# Mutating a nanobody against an archaeal HicB-like antitoxin

The target was an archaeal HicB-like antitoxin of toxin-antitoxin system domain-containing protein.

Target sequence: MKYHAVISKEKDWIVAVCPEVDVASEGKTVEEAMKNLKEAVELYLEDENLESLTIKEIQVKTLEISL

Starting nanobody, numbered sequentially along the chain: EVQLVESGGGLVQAGDSLRLSCTASGRSLRIYTVAWFRQAPGKEREFVSVINVHRGTTDYADSVRGRFSISADSAKNTVYLQMNSLKPEDTAVYYCAVGPIGDRYGRPEPESYSHWGQGTQVTVSS

A model of the two together, with the target as the first chain:
Amino acid sequence: MKYHAVISKEKDWIVAVCPEVDVASEGKTVEEAMKNLKEAVELYLEDENLESLTIKEIQVKTLEISL
Amino acid sequence: EVQLVESGGGLVQAGDSLRLSCTASGRSLRIYTVAWFRQAPGKEREFVSVINVHRGTTDYADSVRGRFSISADSAKNTVYLQMNSLKPEDTAVYYCAVGPIGDRYGRPEPESYSHWGQGTQVTVSS
Repeated sequence: MKYHAVISKEKDWIVAVCPEVDVASEGKTVEEAMKNLKEAVELYLEDENLESLTIKEIQVKTLEISL
Repeated sequence: EVQLVESGGGLVQAGDSLRLSCTASGRSLRIYTVAWFRQAPGKEREFVSVINVHRGTTDYADSVRGRFSISADSAKNTVYLQMNSLKPEDTAVYYCAVGPIGDRYGRPEPESYSHWGQGTQVTVSS
């Protein structure tokens, strides 16, 4: 079963989010963030009666806001 | 969706101890970094303590190190803050919060945390 990771690079760290289960991780590198994300998703999936989304496609679009 | 409820606040005297609880529902705290913050009147929210529930690793702000202790009971989905030797300057609303799991200790930025409880008031009289 495939899960996705959405990576955000912030100043001093990397954040990784798995949108199917709404779980997030962080690390100093993409590799660390991905390792931590895998661990957190595996912990989440150990529980009964889980909810998970099936995501077929992820797109990123820019939205310009004037405030 | 994770929901957090703090409890255990109250009015105590300087030198007293108090234990706060943060109980989560909807999701296990094992998948989060869990932190306590506090906010005194007219001040910004201040980092107090953090725990990685799964790994058991902890950290503290210098102002509370040695007096406060953070812990978790995974079976109860609850994180505790044991506050000993309380001082008037510890008076604040205490919040628990969850953020991305990781090993960065001493994360003082509230913006790093995605879900917050409603807070519990701790008042320490001199």

Nothing was measured in a lab: every structure and every effect described here is a computed prediction.

Step 1. The variant with I31->T, G102->A and R107->I was predicted to be affinity-lowering relative to the starting design, which remained the template (the best design so far). In CDR1, I31 had packed against target L43 and Y44. In CDR3, G102 had grazed target E26 and N36, and R107 had formed a salt bridge with E26. The variant could not be placed reliably. Threonine's smaller, more polar side chain may have suited the hydrophobic patch poorly, but the three effects could not be separated.

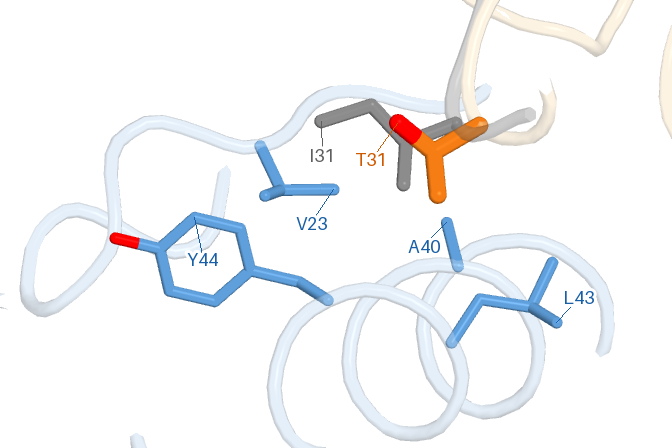
I31->T overlaid on the template's pose near target V23, A40, L43 and Y44, with the old side chain gray, the new one orange and target residues blue. Here and below, any dashes link polar atoms that lie close in one sampled model; a bond that most other predictions lack is treated as absent in the text.

Step 2. With R104->Y, the modelled affinity appeared higher than the template's. This CDR3 arginine had packed against target W13 and E26 and formed a salt bridge with E26. Tyrosine kept only the W13 contact. An aromatic ring may be a better neighbour for tryptophan, although the contacts alone did not explain the gain. The variant became the template.

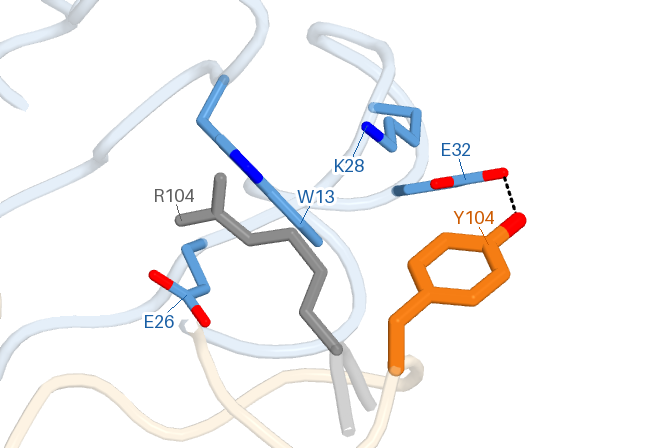
R104->Y with target W13, E26, K28 and E32.

Step 3. Together, R27->N, R55->Y and E109->D weakened predicted binding and were dropped. R27 in CDR1 had hydrogen-bonded to the backbone of target V21 and D22 and rested against Y44. R55 in CDR2 had made a hydrogen bond to target N36 and a salt bridge with E39, while E109 in CDR3 had only brushed target K11. The variant's pose was uncertain. Losing two long, well-connected arginines was a plausible cause.

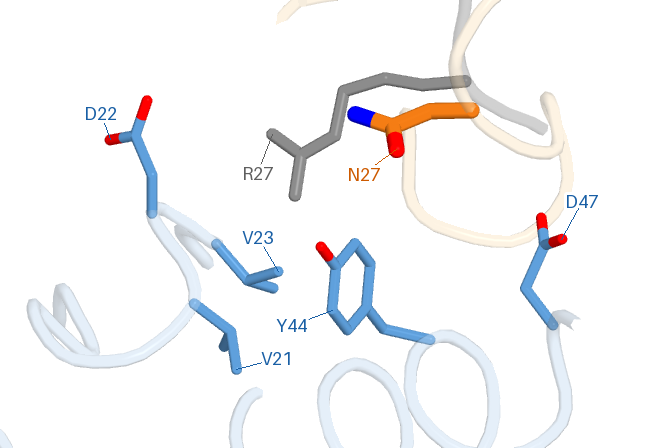
R27->N with target V21, D22, V23, Y44 and D47.

Step 4. The binder carrying I31->M, P100->A and I101->K underperformed the template in predicted binding. I31 had lain against target L43 and Y44, and P100 in CDR3 against the target strand at A24, S25 and E26. Its neighbour I101 had packed on target S25 and made backbone-to-backbone hydrogen bonds with A24 and E26. No dependable pose emerged. Removing a rigid proline and adding a charge may have unsettled this backbone pairing, though neither change was tested alone.

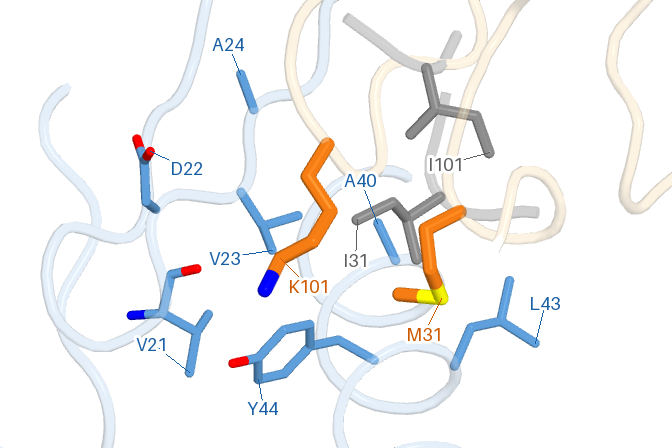
I101->K and I31->M overlaid on the template's pose near target V23, A24, A40, L43 and Y44.

Step 5. The combination of S28->Y, R30->K and Y104->Q was rated affinity-lowering in the prediction. In CDR1, S28 had hydrogen-bonded to target D47, and R30 had packed against target L43 while pairing with the charge of E46. Y104 had touched target W13. Lysine preserved the positive charge, but the other mutations put a bulky ring at 28 and removed one at 104. With no trustworthy pose, the loss could not be assigned to any one of them.

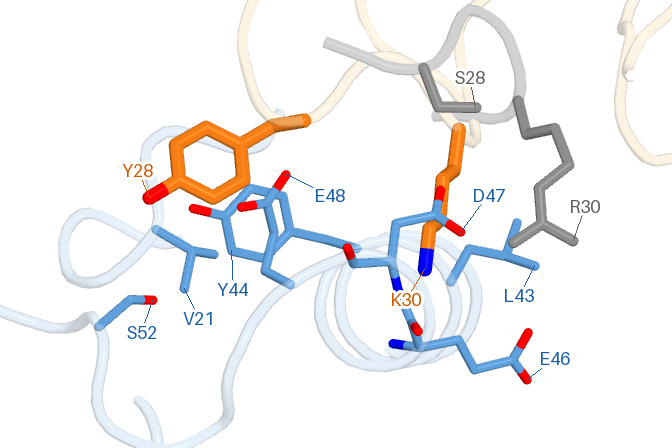
R30->K and S28->Y overlaid on the template's pose near target L43, Y44, E46, D47 and E48.

Step 6. With S28->N, R30->V and G102->Q, the computed affinity appeared much lower than the template's. These mutations replaced the serine bonded to target D47, the arginine paired with target E46, and the glycine lying close to target E26 and N36. The binding position was left unresolved. Valine cannot form a salt bridge and glutamine needs far more room than glycine, so either might have contributed.

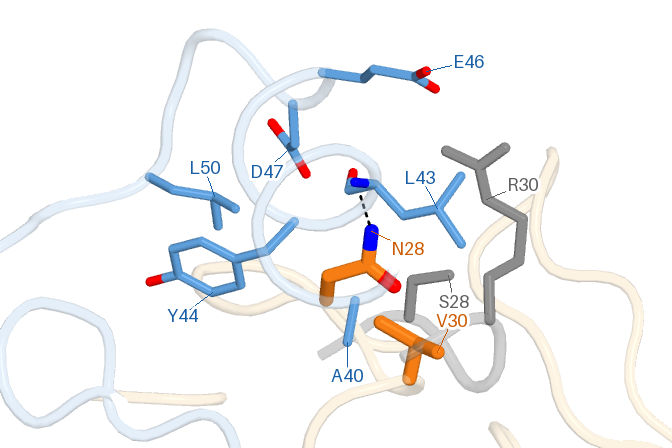
R30->V and S28->N with target L43, Y44, E46 and D47.

Step 7. I101->Y greatly improved predicted binding. Tyrosine kept the backbone hydrogen bonds to target A24 and E26. Whereas isoleucine had packed against S25 on that strand, the ring lay against N36, E39, A40 and L43 on a target helix, and the tyrosine also hydrogen-bonded to E39. One residue now engaged both strand and helix, which probably explained the gain. Y101 was carried forward.

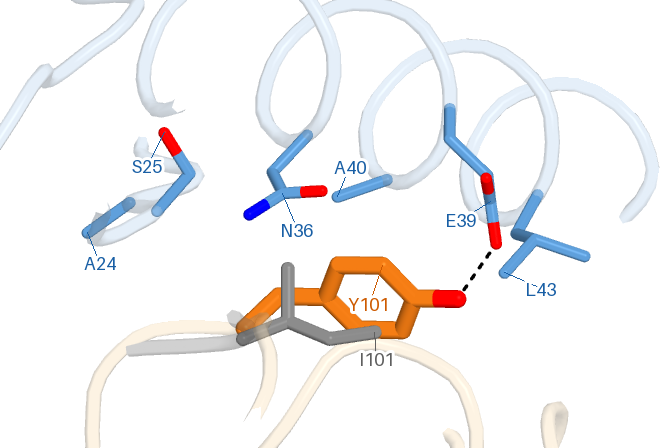
I101->Y with target A24, S25, N36, E39, A40 and L43.

Step 8. The binder carrying I31->Y, Y105->S and R107->Q outperformed the template in predicted binding. Y31 kept isoleucine's contacts with target L43 and Y44, added V23, A40 and E48, and hydrogen-bonded to E48. In CDR3, S105 packed against target W13, where Y105 had made no lasting target contact. Q107 also met W13, giving up the arginine's salt bridge with target E26. The backbone of binder S28 gained a hydrogen bond to target E48 as well. Fuller coverage of the hydrophobic patch was an appealing explanation, but the credit belonged to the set, and all three mutations entered the template.

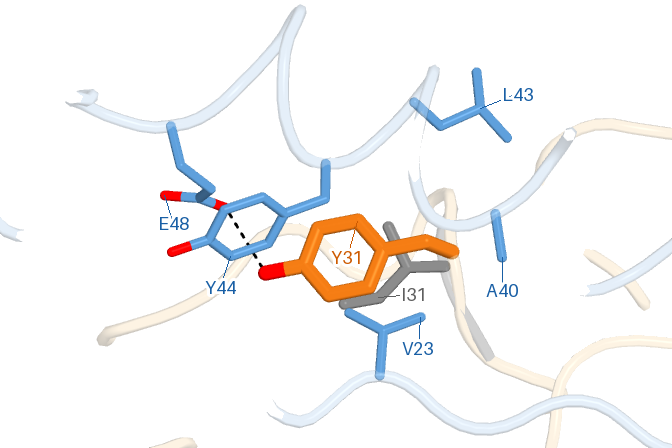
I31->Y with target V23, A40, L43, Y44 and E48.

Step 9. S28->E was predicted to be strongly affinity-lowering. Serine had packed against and hydrogen-bonded to target D47, with its backbone bonded to target E48. The glutamate variant had no credible pose. The site may need a small hydrogen-bond donor, which would also fit the earlier variants containing tyrosine or asparagine here. Glutamate probably added repulsion from the two acidic neighbours.

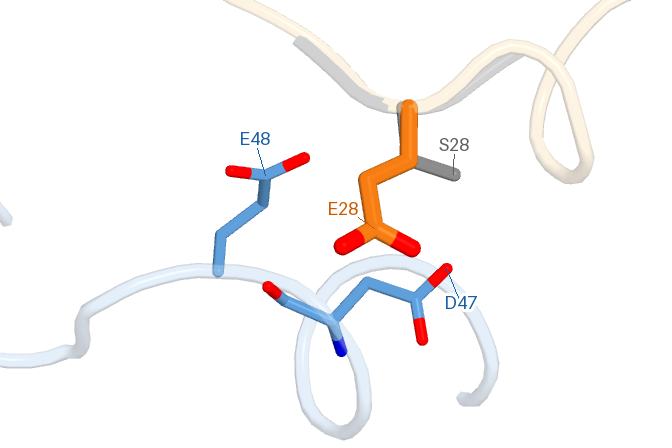
S28->E overlaid on the template's pose near target D47 and E48.

Step 10. With H54->L in CDR2, the modelled affinity appeared far below the template's. Both histidine and leucine packed against target L43, so the contacts did not account for the drop. Histidine had hydrogen-bonded to target E39 in the starting design, which hinted that its polarity mattered, but that bond was absent from this template. H54 stayed.

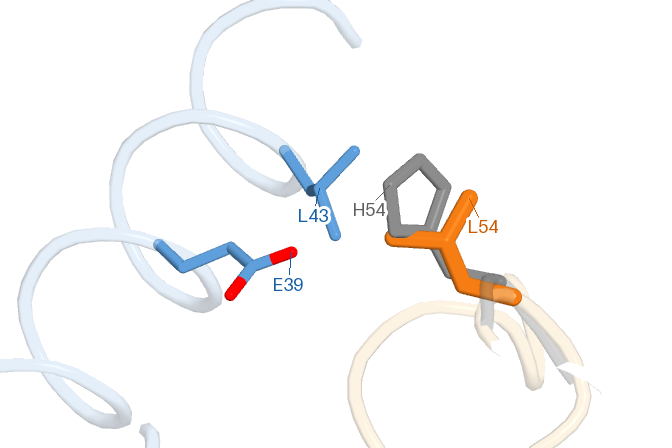
H54->L with target E39 and L43.

Step 11. Together, R27->K, Y31->W and Y104->D sharply weakened predicted binding. R27 had bonded to the backbone of target V21 and D22, Y31 had covered the patch around target L43 and Y44 while bonding to E48, and the backbone of Y104 had bonded to target E26. The variant could not be positioned with confidence. Lysine offers fewer hydrogen-bond donors than arginine, tryptophan is bulkier and lacks the hydroxyl, and aspartate would bring a negative charge near E26. Any of these could have mattered.

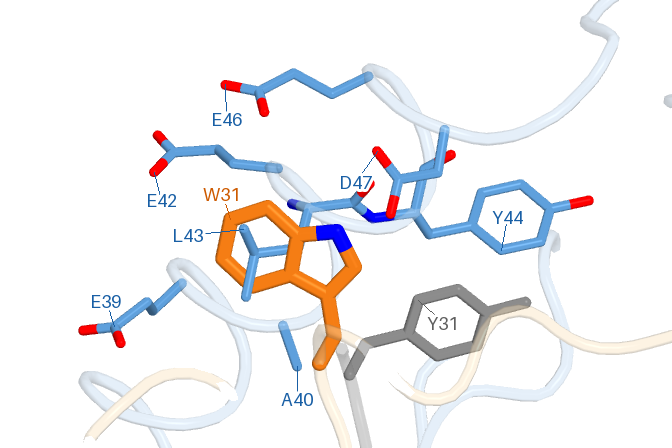
Y31->W overlaid on the template's pose near target E39, A40, L43, Y44 and D47.

Step 12. The binder carrying Y101->P fell far short of the template in predicted binding. Y101 had paired its backbone with target A24 and E26 and laid its ring on the target helix. Proline has no backbone NH to donate and no aromatic ring, so it likely compromised both roles, although no reliable pose was available to confirm this.

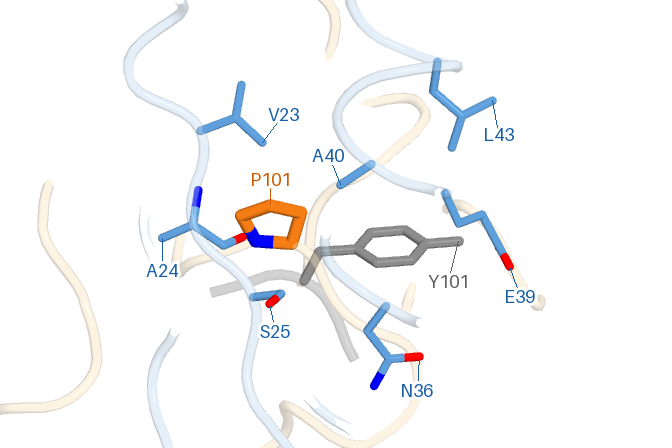
Y101->P overlaid on the template's pose near target A24, S25, N36, E39, A40 and L43.

Step 13. R55->Q was classed as affinity-lowering in the prediction. Arginine's hydrogen bond to target N36 and salt bridge with target E39 gave way to a faint contact with E39. Elsewhere, binder R27 lost its packing on target Y44, and binder D103 came close to the like-charged target E32. The position seemed to favor a long, positive side chain, consistent with step 3, and R55 was retained.

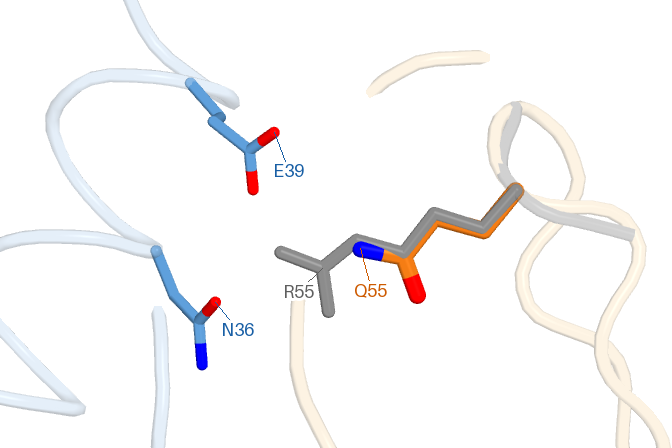
R55->Q with target N36 and E39.

Step 14. With G26->H, Y101->R and G102->W, the computed affinity appeared much lower than the template's. G26 in CDR1 had only skimmed target E48, and G102 target E26 and N36, while Y101 had bridged the target's strand and helix. The pose was indeterminate. Large rings in place of two glycines may have crowded the interface or strained the loops, and arginine may have been a poor substitute for the ring at 101.

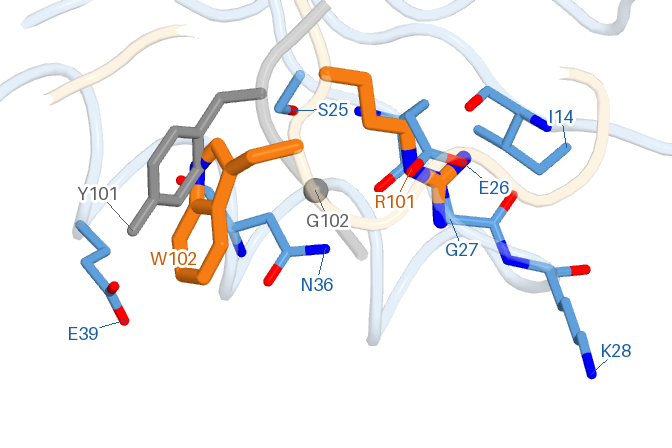
Y101->R and G102->W overlaid on the template's pose near target S25, E26, N36 and E39.

Step 15. Together, R30->S, H54->R and Y101->L greatly weakened predicted binding. R30 had formed salt bridges with target E46 and D47, H54 had rested on target L43, and Y101 had covered the target helix from N36 to L43. No convincing pose was found. Serine could not replace the charge pairs, and leucine probably covered less of the helix, but the individual costs remained unknown.

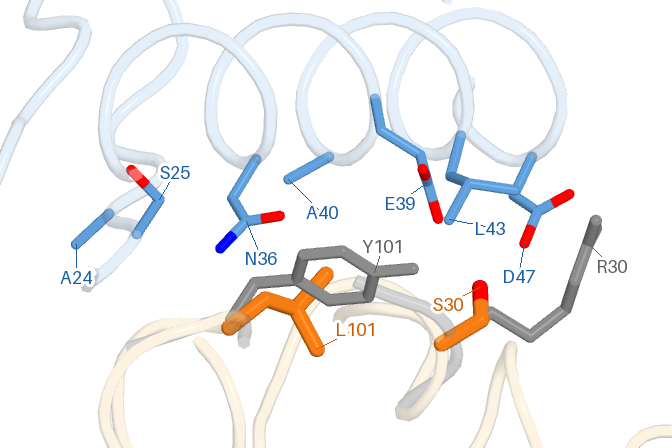
Y101->L and R30->S overlaid on the template's pose near target N36, E39, A40, L43 and D47.

Step 16. The binder carrying Y101->F roughly matched the template in predicted binding. Phenylalanine kept the backbone bonds to target A24 and E26 and the packing on N36, E39, A40 and L43, losing only the hydrogen bond to E39. This suggested that the ring, more than the hydroxyl, had produced the gain in step 7. The template kept Y101.

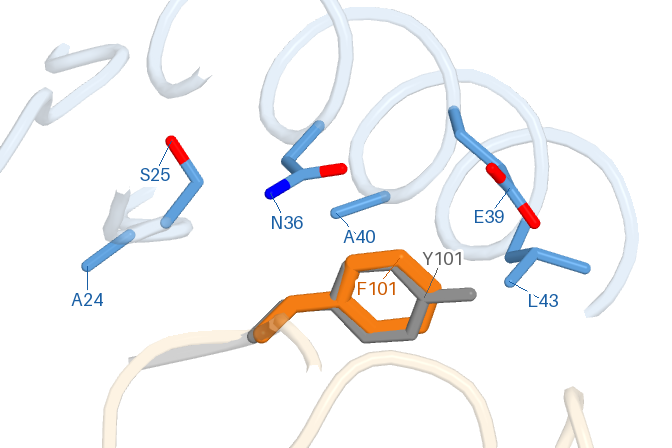
Y101->F with target A24, S25, N36, E39, A40 and L43.

The best design overall came from step 8 and carried I31->Y, I101->Y, R104->Y, Y105->S and R107->Q. Its interface was modelled with confidence, and its predicted binding was far better than the starting design's.

Final sequence: EVQLVESGGGLVQAGDSLRLSCTASGRSLRYYTVAWFRQAPGKEREFVSVINVHRGTTDYADSVRGRFSISADSAKNTVYLQMNSLKPEDTAVYYCAVGPYGDYSGQPEPESYSHWGQGTQVTVSS

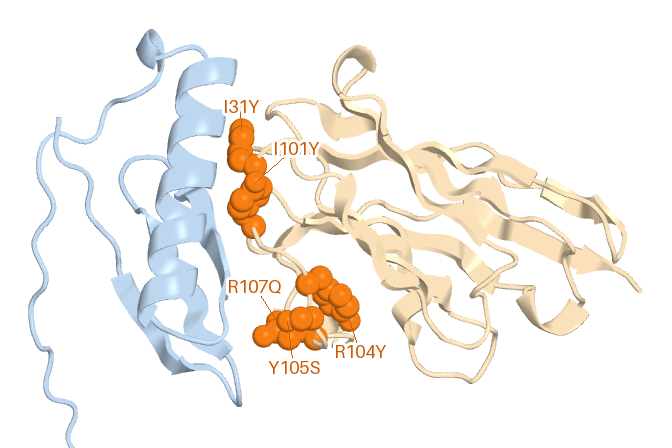
The final complex, with the target pale blue, the binder pale orange and the side chains that differ from the start shown as orange spheres.

Against this target, the predictions favored an aromatic residue at binder position 101, either tyrosine or phenylalanine, with its ring on the target helix and its backbone paired with target A24 and E26. Binder P100 packed on the same strand. Tyrosine at binder 31 suited the hydrophobic patch of target V23, A40, L43 and Y44, though it was introduced only as part of a set.

Around this core, the predictions favored keeping binder R55 by target N36 and E39, a small serine at 28 by target D47, and H54 by target L43. Binder R27, bonded to the target backbone, and R30, paired with target E46 and D47, also carried contacts, but were never mutated alone. Near target W13 and E26, the favored design had neutral Y104, S105 and Q107, so salt bridges to E26 appeared dispensable.

The clearest things to avoid, according to the predictions, were glutamate at binder 28, leucine at 54, proline at 101 and loss of the arginine at 55. Replacing binder G102 also accompanied weaker predicted binding each time, though always alongside other mutations.